# Designing a minibinder against MTH_224

The site on UPF0058 protein MTH_224, from Methanothermobacter thermautotrophicus, is a largely helical surface where aliphatic and aromatic side chains lie alongside charged ones. A binder has to shield the oily groups from water while accommodating their polar neighbours.

Target sequence: MYKDEMIQLHQFLVYVLKYLENGYDIKDECEEYFSLNISPHHIHRTKAEHKYAIFVLSSAISEILARKEGNNLPPNVVNGLSELARRSRKEVVKMEARLEAK

Starting binder, 73 residues: QSAREERRTRRQLRFAFVSILALLFVAGIPLPSEIERGARRFMRAMGLSDEEVYAAAVAILNGEVGADEDDDQ

Computed backbone of the complex, before any changes:
Amino acid sequence: MYKDEMIQLHQFLVYVLKYLENGYDIKDECEEYFSLNISPHHIHRTKAEHKYAIFVLSSAISEILARKEGNNLPPNVVNGLSELARRSRKEVVKMEARLEAK
Amino acid sequence: QSAREERRTRRQLRFAFVSILALLFVAGIPLPSEIERGARRFMRAMGLSDEEVYAAAVAILNGEVGADEDDDQ
């Protein structure tokens, strides 16, 4: 998987979030994403970091949209994106531990 | 192993992308040109057609596809 594909998806999600900011209160759902301090233009961030940011942001957006739509959505979307975020966090933590061990 | 990991990652990215598009559609949110252009760029990079994205969105909204897909799919 090329990092460019991840950066393009990350940028797409940021455009969606910016749009939602204009019409929704997004602070609570996006707290984790903002805490990562990972942006699409951070080209020196690893593929694992961008993947993690993508899934945290995707999960947050899905929660925002699901709140608006209520029970019209199957649970596999919100739960699936949340699970991807959890797995990706483990990958980043594992990579960081390896680098710290030198 | 590397090829399998890349296929899995590609499916996961596709799932996230199509899921967000499907949710925007259900919410009745129009796609501003920045979002549409961003979506088109990602689709081009991934080799995704409109037909593939539509079919995937339908499957996701029907509860037929999740993030944890088997590699055999």
């Amino acid at each position: 998987m090329y990092k460019d594909e991840m950066i393009q998806l990350h940028q797409f999600l940021v455009y969606v979030l910016k749009y939602l900011e204009n019409g929704y209160d997004i602070k609570d759902e996006c707290e984790e994403y903002f805490s990562l301090n990972i942006s699409p233009h951070h080209i020196h961030r690893t593929k694992a970091e961008h993947k993690y940011a993508i899934f945290v942001l995707s999960s947050a957006i899905s929660e925002i949209l699901a709140r608006k739509e209520g029970n019209n959505l199957p649970p596999n979307v919100v739960n699936g994106l949340s699970e991807l975020a959890r797995r990706s966090r483990k990958e980043v933590v594992k990579m960081e531990a390896r680098l710290e061990a030198k | 192993q590397s090829a399998r990991e890349e296929r899995r990652t590609r499916r996961q990215l596709r799932f996230a992308f199509v899921s967000i598009l499907a949710l925007l559609f259900v919410a009745g949110i129009p796609l501003p040109s920045e979002i549409e252009r961003g979506a088109r760029r990602f689709m081009r990079a991934m080799g995704l057609s409109d037909e593939e994205v539509y079919a995937a969105a339908v499957a996701i909204l029907n509860g037929e596809v999740g993030a944890d897909e088997d590699d055999d799919q």

All structures and changes in binding here are computed, not measured. Each trial alters the best design so far, called the reference. Residues belong to the binder unless marked as the target's.

## Trial 1

Ser19 grazes target Val77 and Leu81, while Ile29 meets target Tyr19, Glu34 target Tyr15, and Ala67 target Gly80 and Leu84. What do Ser19Ala, Ile29Val, Glu34Asp and Ala67Pro do?

Result: Predicted binding is essentially unchanged, and the reference stays. Ala19 settles against target Leu81 and the other three keep their partners, suggesting that these modest changes are tolerated.

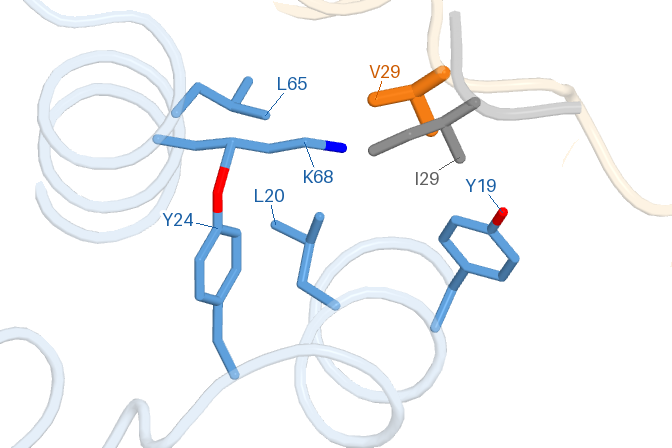
Ile29Val near target Tyr19, Leu20 and Tyr24, with the old side chain gray, the new one orange and target residues blue. Only one of the repeated predictions is pictured each time, with dashes for its possible hydrogen bonds; a bond that most other predictions lack is treated as absent in the text.

## Trial 2

In helix 1, Glu6 hydrogen-bonds to the backbone of target Met1, and Leu13 touches target Met1, Leu9, Ile54 and Phe55. Glu34 meets target Tyr15; Asp50 has no steady partner. How do Glu6Met, Leu13Met, Glu34Asp and Asp50Pro fare?

Result: This design is predicted to bind better and becomes the reference. Met6 loses the hydrogen bond, but Met13 adds target Met6 and Lys51 to leucine's contacts, and Thr9 hydrogen-bonds to that lysine. Flexible methionine may fill the pocket better, though no swap is isolated.

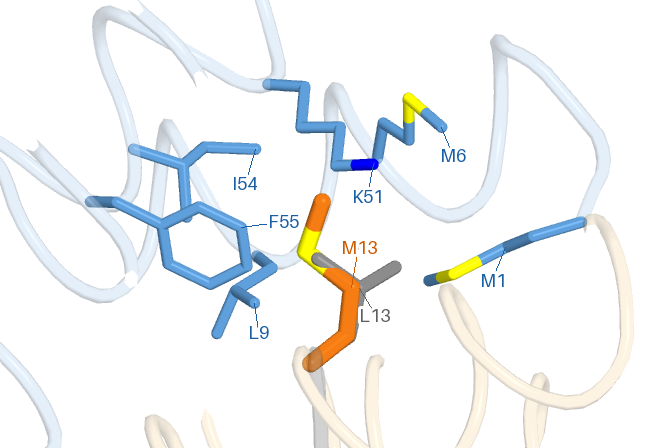
Leu13Met among target Met1, Met6, Leu9, Lys51, Ile54 and Phe55.

## Trial 3

Gln12 lies against target Phe55 and Leu84, and Ala67 against target Gly80 and Leu84. Leu61 brushes target Pro74; Ser33 has no steady partner. What follows from Gln12Glu, Ser33Pro, Leu61Ala and Ala67Pro?

Result: The predicted effect is neutral, so nothing carries forward. Glu12 forms a salt bridge with target Lys51, perhaps offset by Arg8 approaching the same positive charge.

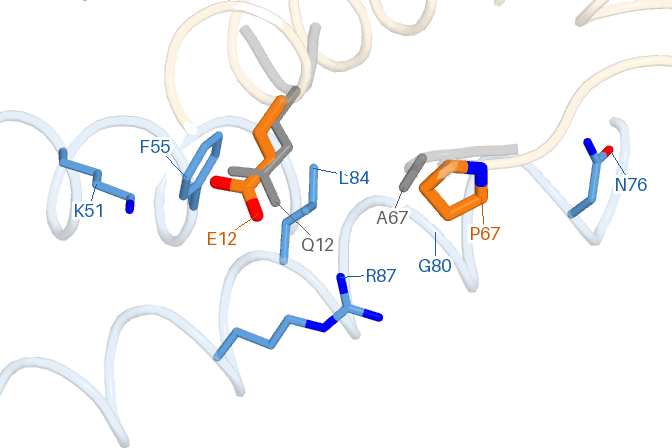
Gln12Glu and Ala67Pro with target Lys51, Phe55, Gly80 and Leu84.

## Trial 4

Phe17 in helix 1 and Ala39 in helix 2 both touch target Phe12, and Phe17 also reaches target Leu9. What happens with Phe17Ile and Ala39Val?

Result: Predicted affinity is lower, and both are dropped. Val39 still meets target Phe12, but Ile17 does not. Lost packing between aromatic rings is a plausible cause, as is crowding by valine.

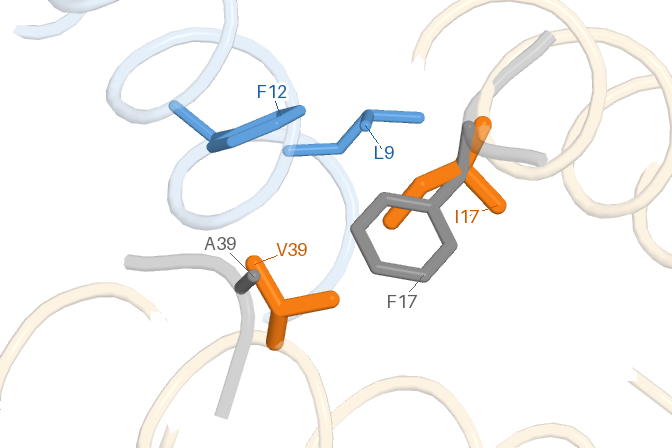
Phe17Ile and Ala39Val beside target Leu9 and Phe12.

## Trial 5

Met6 contacts target Met1, Phe17 target Leu9 and Phe12, and Asp34 target Tyr15, while Arg41 skims target Gln8. How do Met6Leu, Phe17Tyr, Asp34Leu and Arg41Ala compare?

Result: They are predicted to impair binding greatly and are discarded. Tyr17 keeps its partners, but Leu6 only grazes target Met1, and Ile20 loses target Phe12 and Val16. Burying a hydroxyl may disturb the oily core, although the other swaps could contribute.

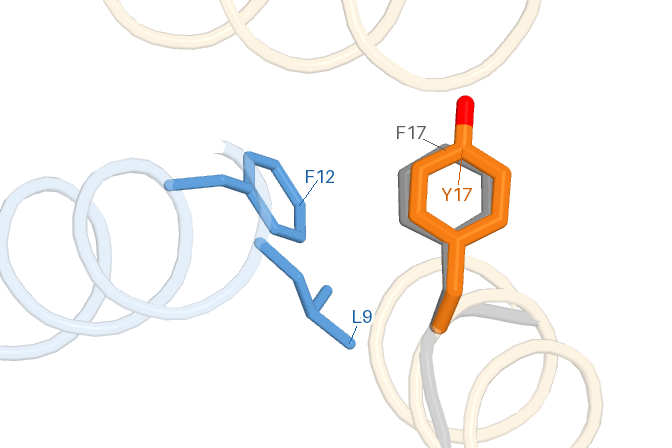
Phe17Tyr beside target Leu9 and Phe12.

## Trial 6

Ile20 nestles among target Phe12, Leu13, Val16, Ser58 and Ile61. Phe15 covers target Gly80 and Leu81, Ile29 meets target Tyr19, and Leu61 brushes target Pro74. What comes of Phe15Thr, Ile20Trp, Ile29Phe and Leu61Ile?

Result: The design is far inferior by the score, and the reference stands. The binder cannot be placed reliably, so its contacts are unknown. Tryptophan may overfill the pocket, while threonine gives up a broad ring surface.

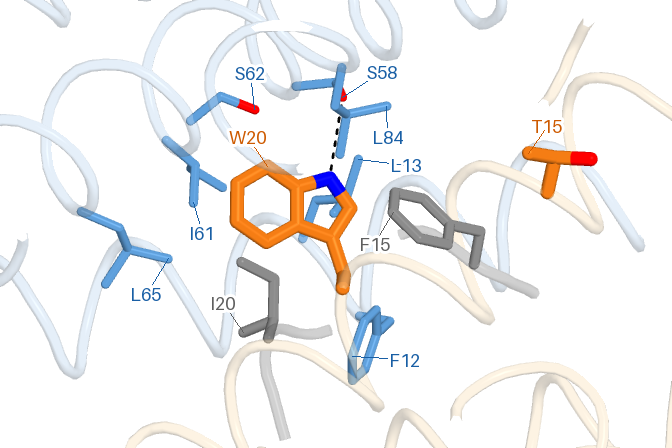
Ile20Trp and Phe15Thr with target Phe12, Leu13, Ser58, Ile61 and Leu84.

## Trial 7

Ala39 faces target Phe12, and Ile60 in helix 3 makes a backbone hydrogen bond to target Asn76. What is the effect of Ala39Phe and Ile60Leu?

Result: The predicted effect is negative, and neither is kept. Both contacts persist, but Leu23 and Leu24 lose target Leu65, and Asp68 loses its salt bridge to target Arg87. As in trial 4, bulk at position 39 may shift the fit.

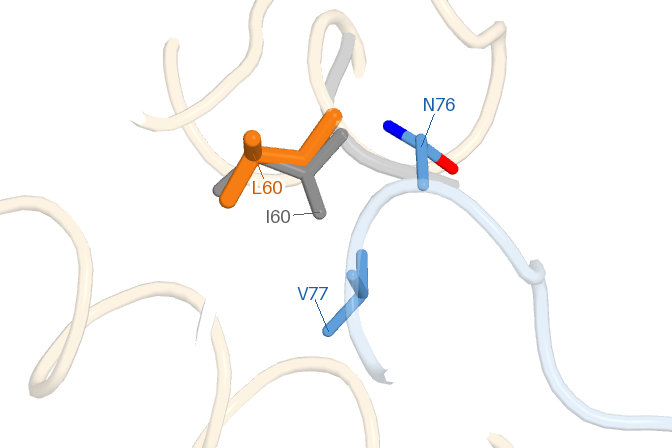
Ile60Leu near target Asn76 and Val77.

## Trial 8

Phe15 rests on target Gly80 and Leu81, and loop residue Ala67 on target Gly80 and Leu84. What do Phe15Tyr and Ala67Pro bring?

Result: Predicted affinity is slightly higher, and both enter the reference. Tyr15 also reaches target Leu84, while Pro67 keeps alanine's partners. Proline may steady the loop, but its presence in two neutral trials hints that tyrosine contributes.

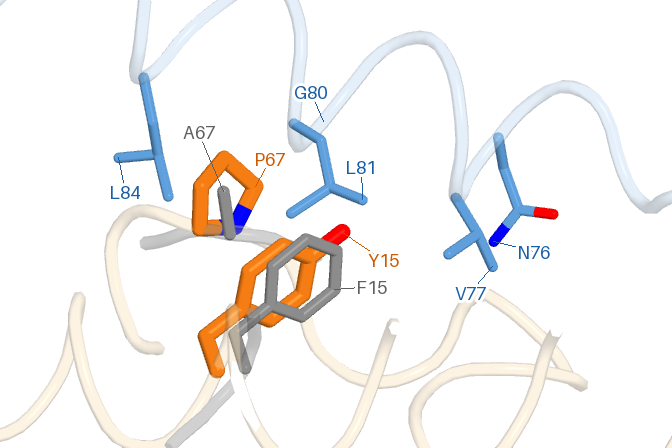
Phe15Tyr and Ala67Pro with target Gly80, Leu81 and Leu84.

## Trial 9

Gln12 contacts target Phe55 and Leu84, and Val26 target Leu73; Arg4 and Glu52 lack steady partners. How do Arg4Ala, Gln12Glu, Val26Leu and Glu52Gln perform?

Result: The design is about level by the score and is not adopted. Glu12 pairs with target Lys51 and Leu26 adds target Pro74. Possibly cancelling these gains, Arg8 nears target Arg87 and Ile20 loses target Val16.

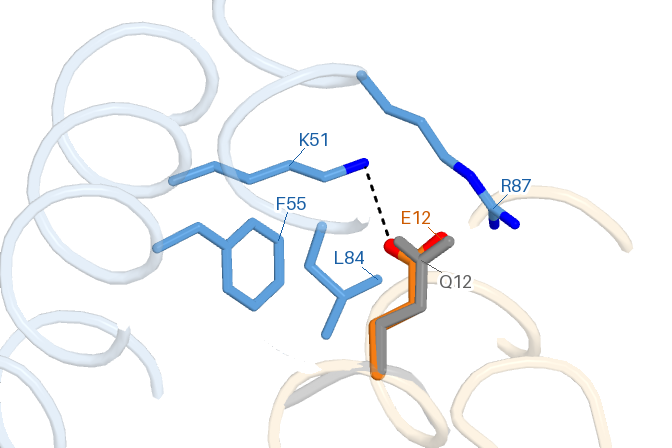
Gln12Glu among target Lys51, Phe55, Leu84 and Arg87.

## Trial 10

Pro32, in the loop before helix 2, leans on target Tyr19. Glu36, Glu52 and Asp70 make no lasting target contact. What about Pro32Ser, Glu36Arg, Glu52Gln and Asp70Glu?

Result: The set is predicted to improve binding slightly and joins the reference. Ser32 hardly reaches target Tyr19 and nothing new forms, so the contacts do not explain the gain.

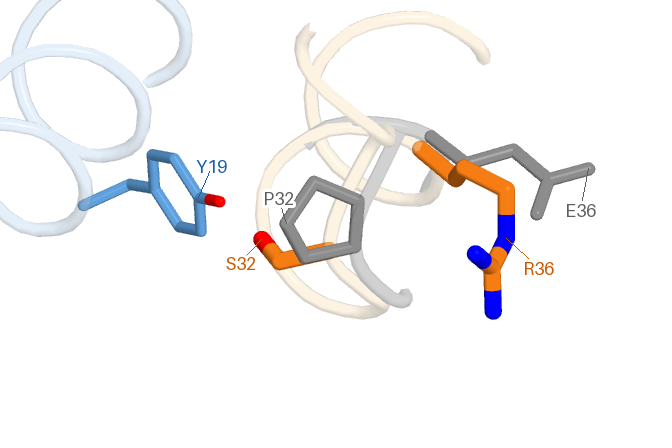
Pro32Ser and Glu36Arg with target Tyr19.

## Trial 11

Met6 now only skims target Met1, and Gly38 in helix 2 grazes target Phe12 and Tyr15. What changes with Met6Glu and Gly38Ala?

Result: Predicted affinity is about the same, leaving the reference in place. Glu6 hydrogen-bonds to the backbone of target Met1 and pairs with target Lys47, while Ala38 rests on both target rings. The cost of shedding water may offset the polar gains.

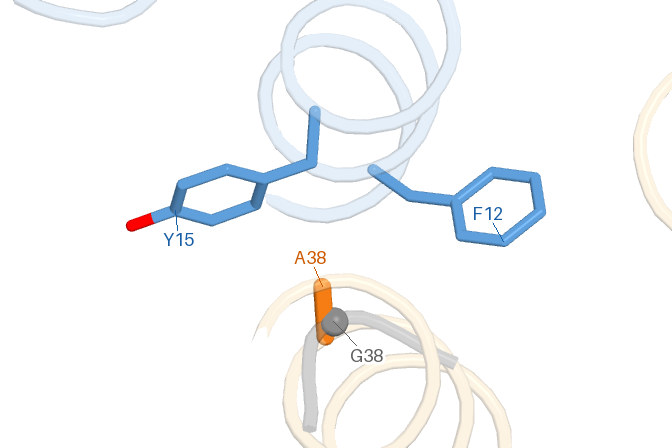
Gly38Ala beside target Phe12 and Tyr15.

## Trial 12

Met13 sits among target Met1, Met6, Leu9, Lys51, Ile54 and Phe55. Tyr15 covers target Gly80, Leu81 and Leu84, Asp34 meets target Tyr15, and Gly66 has no steady partner. How do Met13Leu, Tyr15Phe, Asp34Glu and Gly66Glu fare?

Result: The variant is predicted to bind worse and is set aside. Phe15 keeps its partners and Glu34 gains a salt bridge to target Lys18, but Leu13 misses target Met1 and Lys51. Leucine's shorter reach may be responsible.

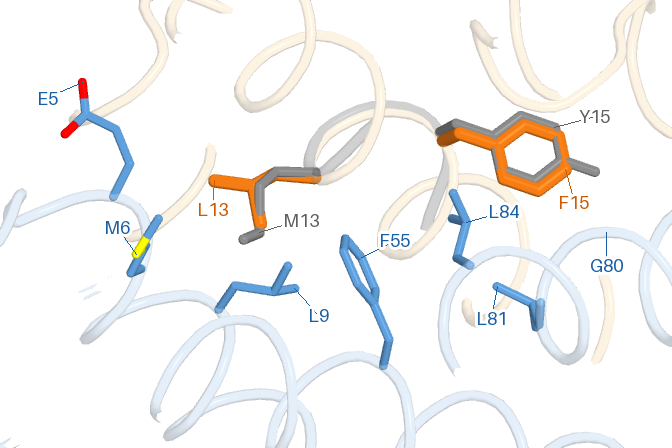
Met13Leu and Tyr15Phe with target Met6, Leu9, Phe55, Leu81 and Leu84.

## Trial 13

Met13 occupies the same pocket, Ile29 touches target Tyr19, Asp34 meets target Tyr15, and Gly38 grazes target Phe12 and Tyr15. What do Met13Leu, Ile29Val, Asp34Glu and Gly38Ala do?

Result: They are predicted to impair binding, so the reference holds. Ala38 packs more closely, but Leu13 again misses target Met1 and Lys51, and Thr9 loses its hydrogen bond to that lysine. This supports methionine, although position 34 always changes alongside it.

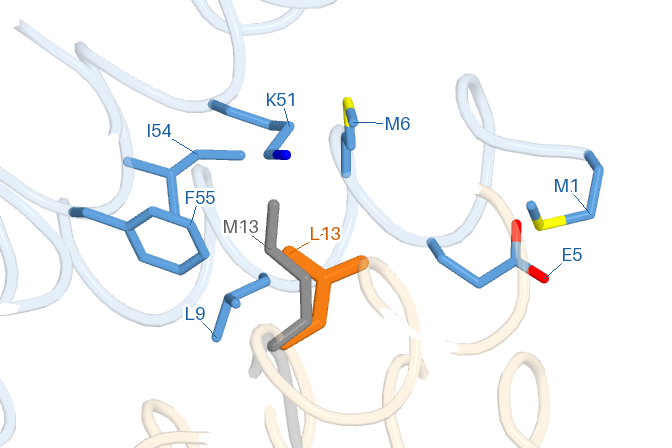
Met13Leu among target Met1, Glu5, Leu9, Lys51 and Phe55.

## Trial 14

Ser19 now contacts target Leu81, and Val26 target Leu73; loop residues Ser49 and Glu70 lack steady partners. What follows from Ser19Ala, Val26Leu, Ser49Thr and Glu70Asp?

Result: The design is inferior by the score and is dropped. Ala19 keeps its contact and Leu26 adds target Pro74, yet Met13 loses target Met1 and Lys51. Bulk at one end of helix 1 may unsettle packing further along.

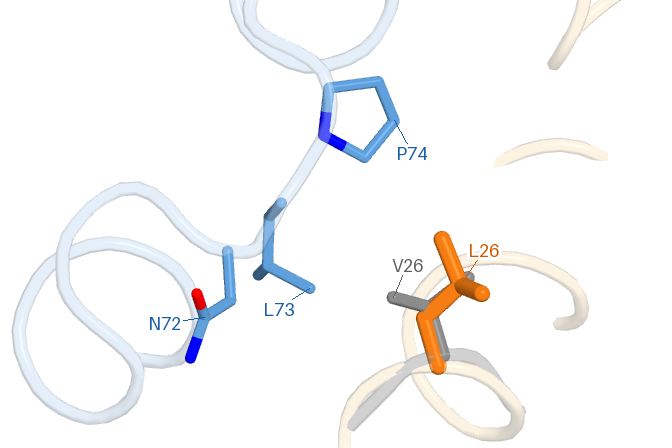
Val26Leu beside target Asn72, Leu73 and Pro74.

## Trial 15

Gln12 touches target Phe55 and Leu84, and Val26 target Leu73. How do Gln12Glu and Val26Leu behave as a pair?

Result: Predicted affinity is lower, and neither carries forward. Glu12 forms salt bridges with target Lys51 and Arg87, and Leu26 reaches target Pro74. However, Met13 loses target Met1, Lys51 and Ile54, which may cost more than the bridges return.

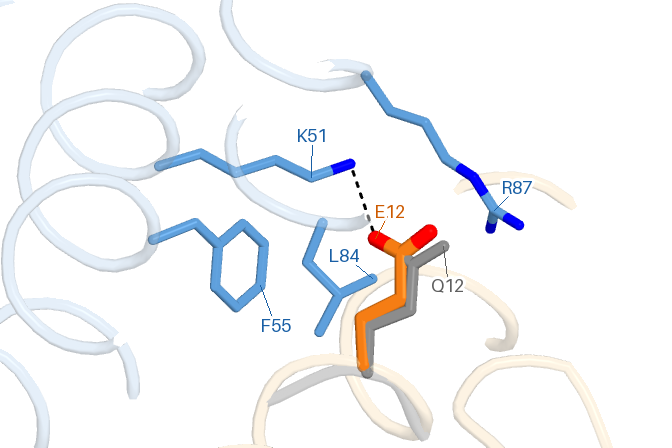
Gln12Glu with target Lys51, Phe55, Leu84 and Arg87.

## Trial 16

Gln12 has the same partners, and Leu61 now rests on target Pro74. What happens with Gln12Glu and Leu61Ala?

Result: The predicted effect is negative, and the reference remains. Glu12 makes both bridges again, Met13 suffers the same losses, and Ala61 only brushes the target. Given the neutral trials 3 and 9, glutamate here seems at best to break even.

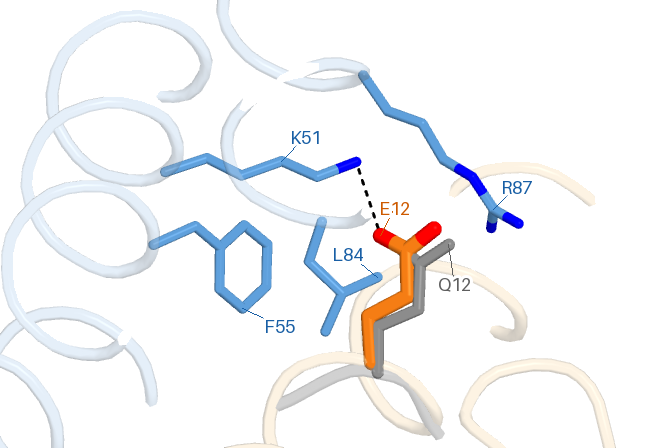
Gln12Glu near target Lys51, Phe55, Leu84 and Arg87.

## What this target wants

The best design comes from trial 10 and is predicted to bind far better than the start. It carries Glu6Met, Leu13Met, Phe15Tyr, Pro32Ser, Glu34Asp, Glu36Arg, Asp50Pro, Glu52Gln, Ala67Pro and Asp70Glu.

Final sequence: QSAREMRRTRRQMRYAFVSILALLFVAGIPLSSDIRRGARRFMRAMGLSPEQVYAAAVAILNGEVGPDEEDDQ

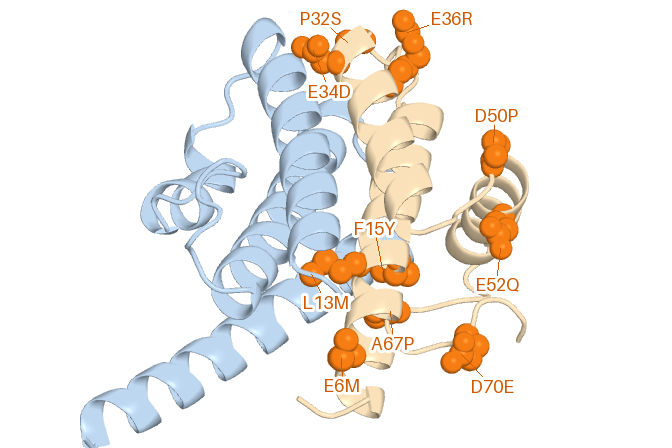
The final complex, with the target pale blue, the binder pale orange and side chains that differ from the start as orange spheres.

The predictions favor a hydrophobic face on helix 1: flexible methionine at 13 reaching target Met1 and Lys51, phenylalanine at 17 against target Phe12, and isoleucine at 20 in the neighbouring pocket. Position 15 suits an aromatic ring over target Gly80 and Leu81, with a slight preference for tyrosine alongside Pro67. Leu23 and Leu24 extend this face, while Ile35, a small Ala39 and Phe42 supply packing from helix 2.

The predictions argue against extra bulk at 20 or 39, and against removing the ring or adding a hydroxyl at 17. Glutamate at 12 and leucine at 26 add contacts without evident benefit. These preferences are inferred from grouped swaps, but together they favor preserving close nonpolar packing over adding salt bridges.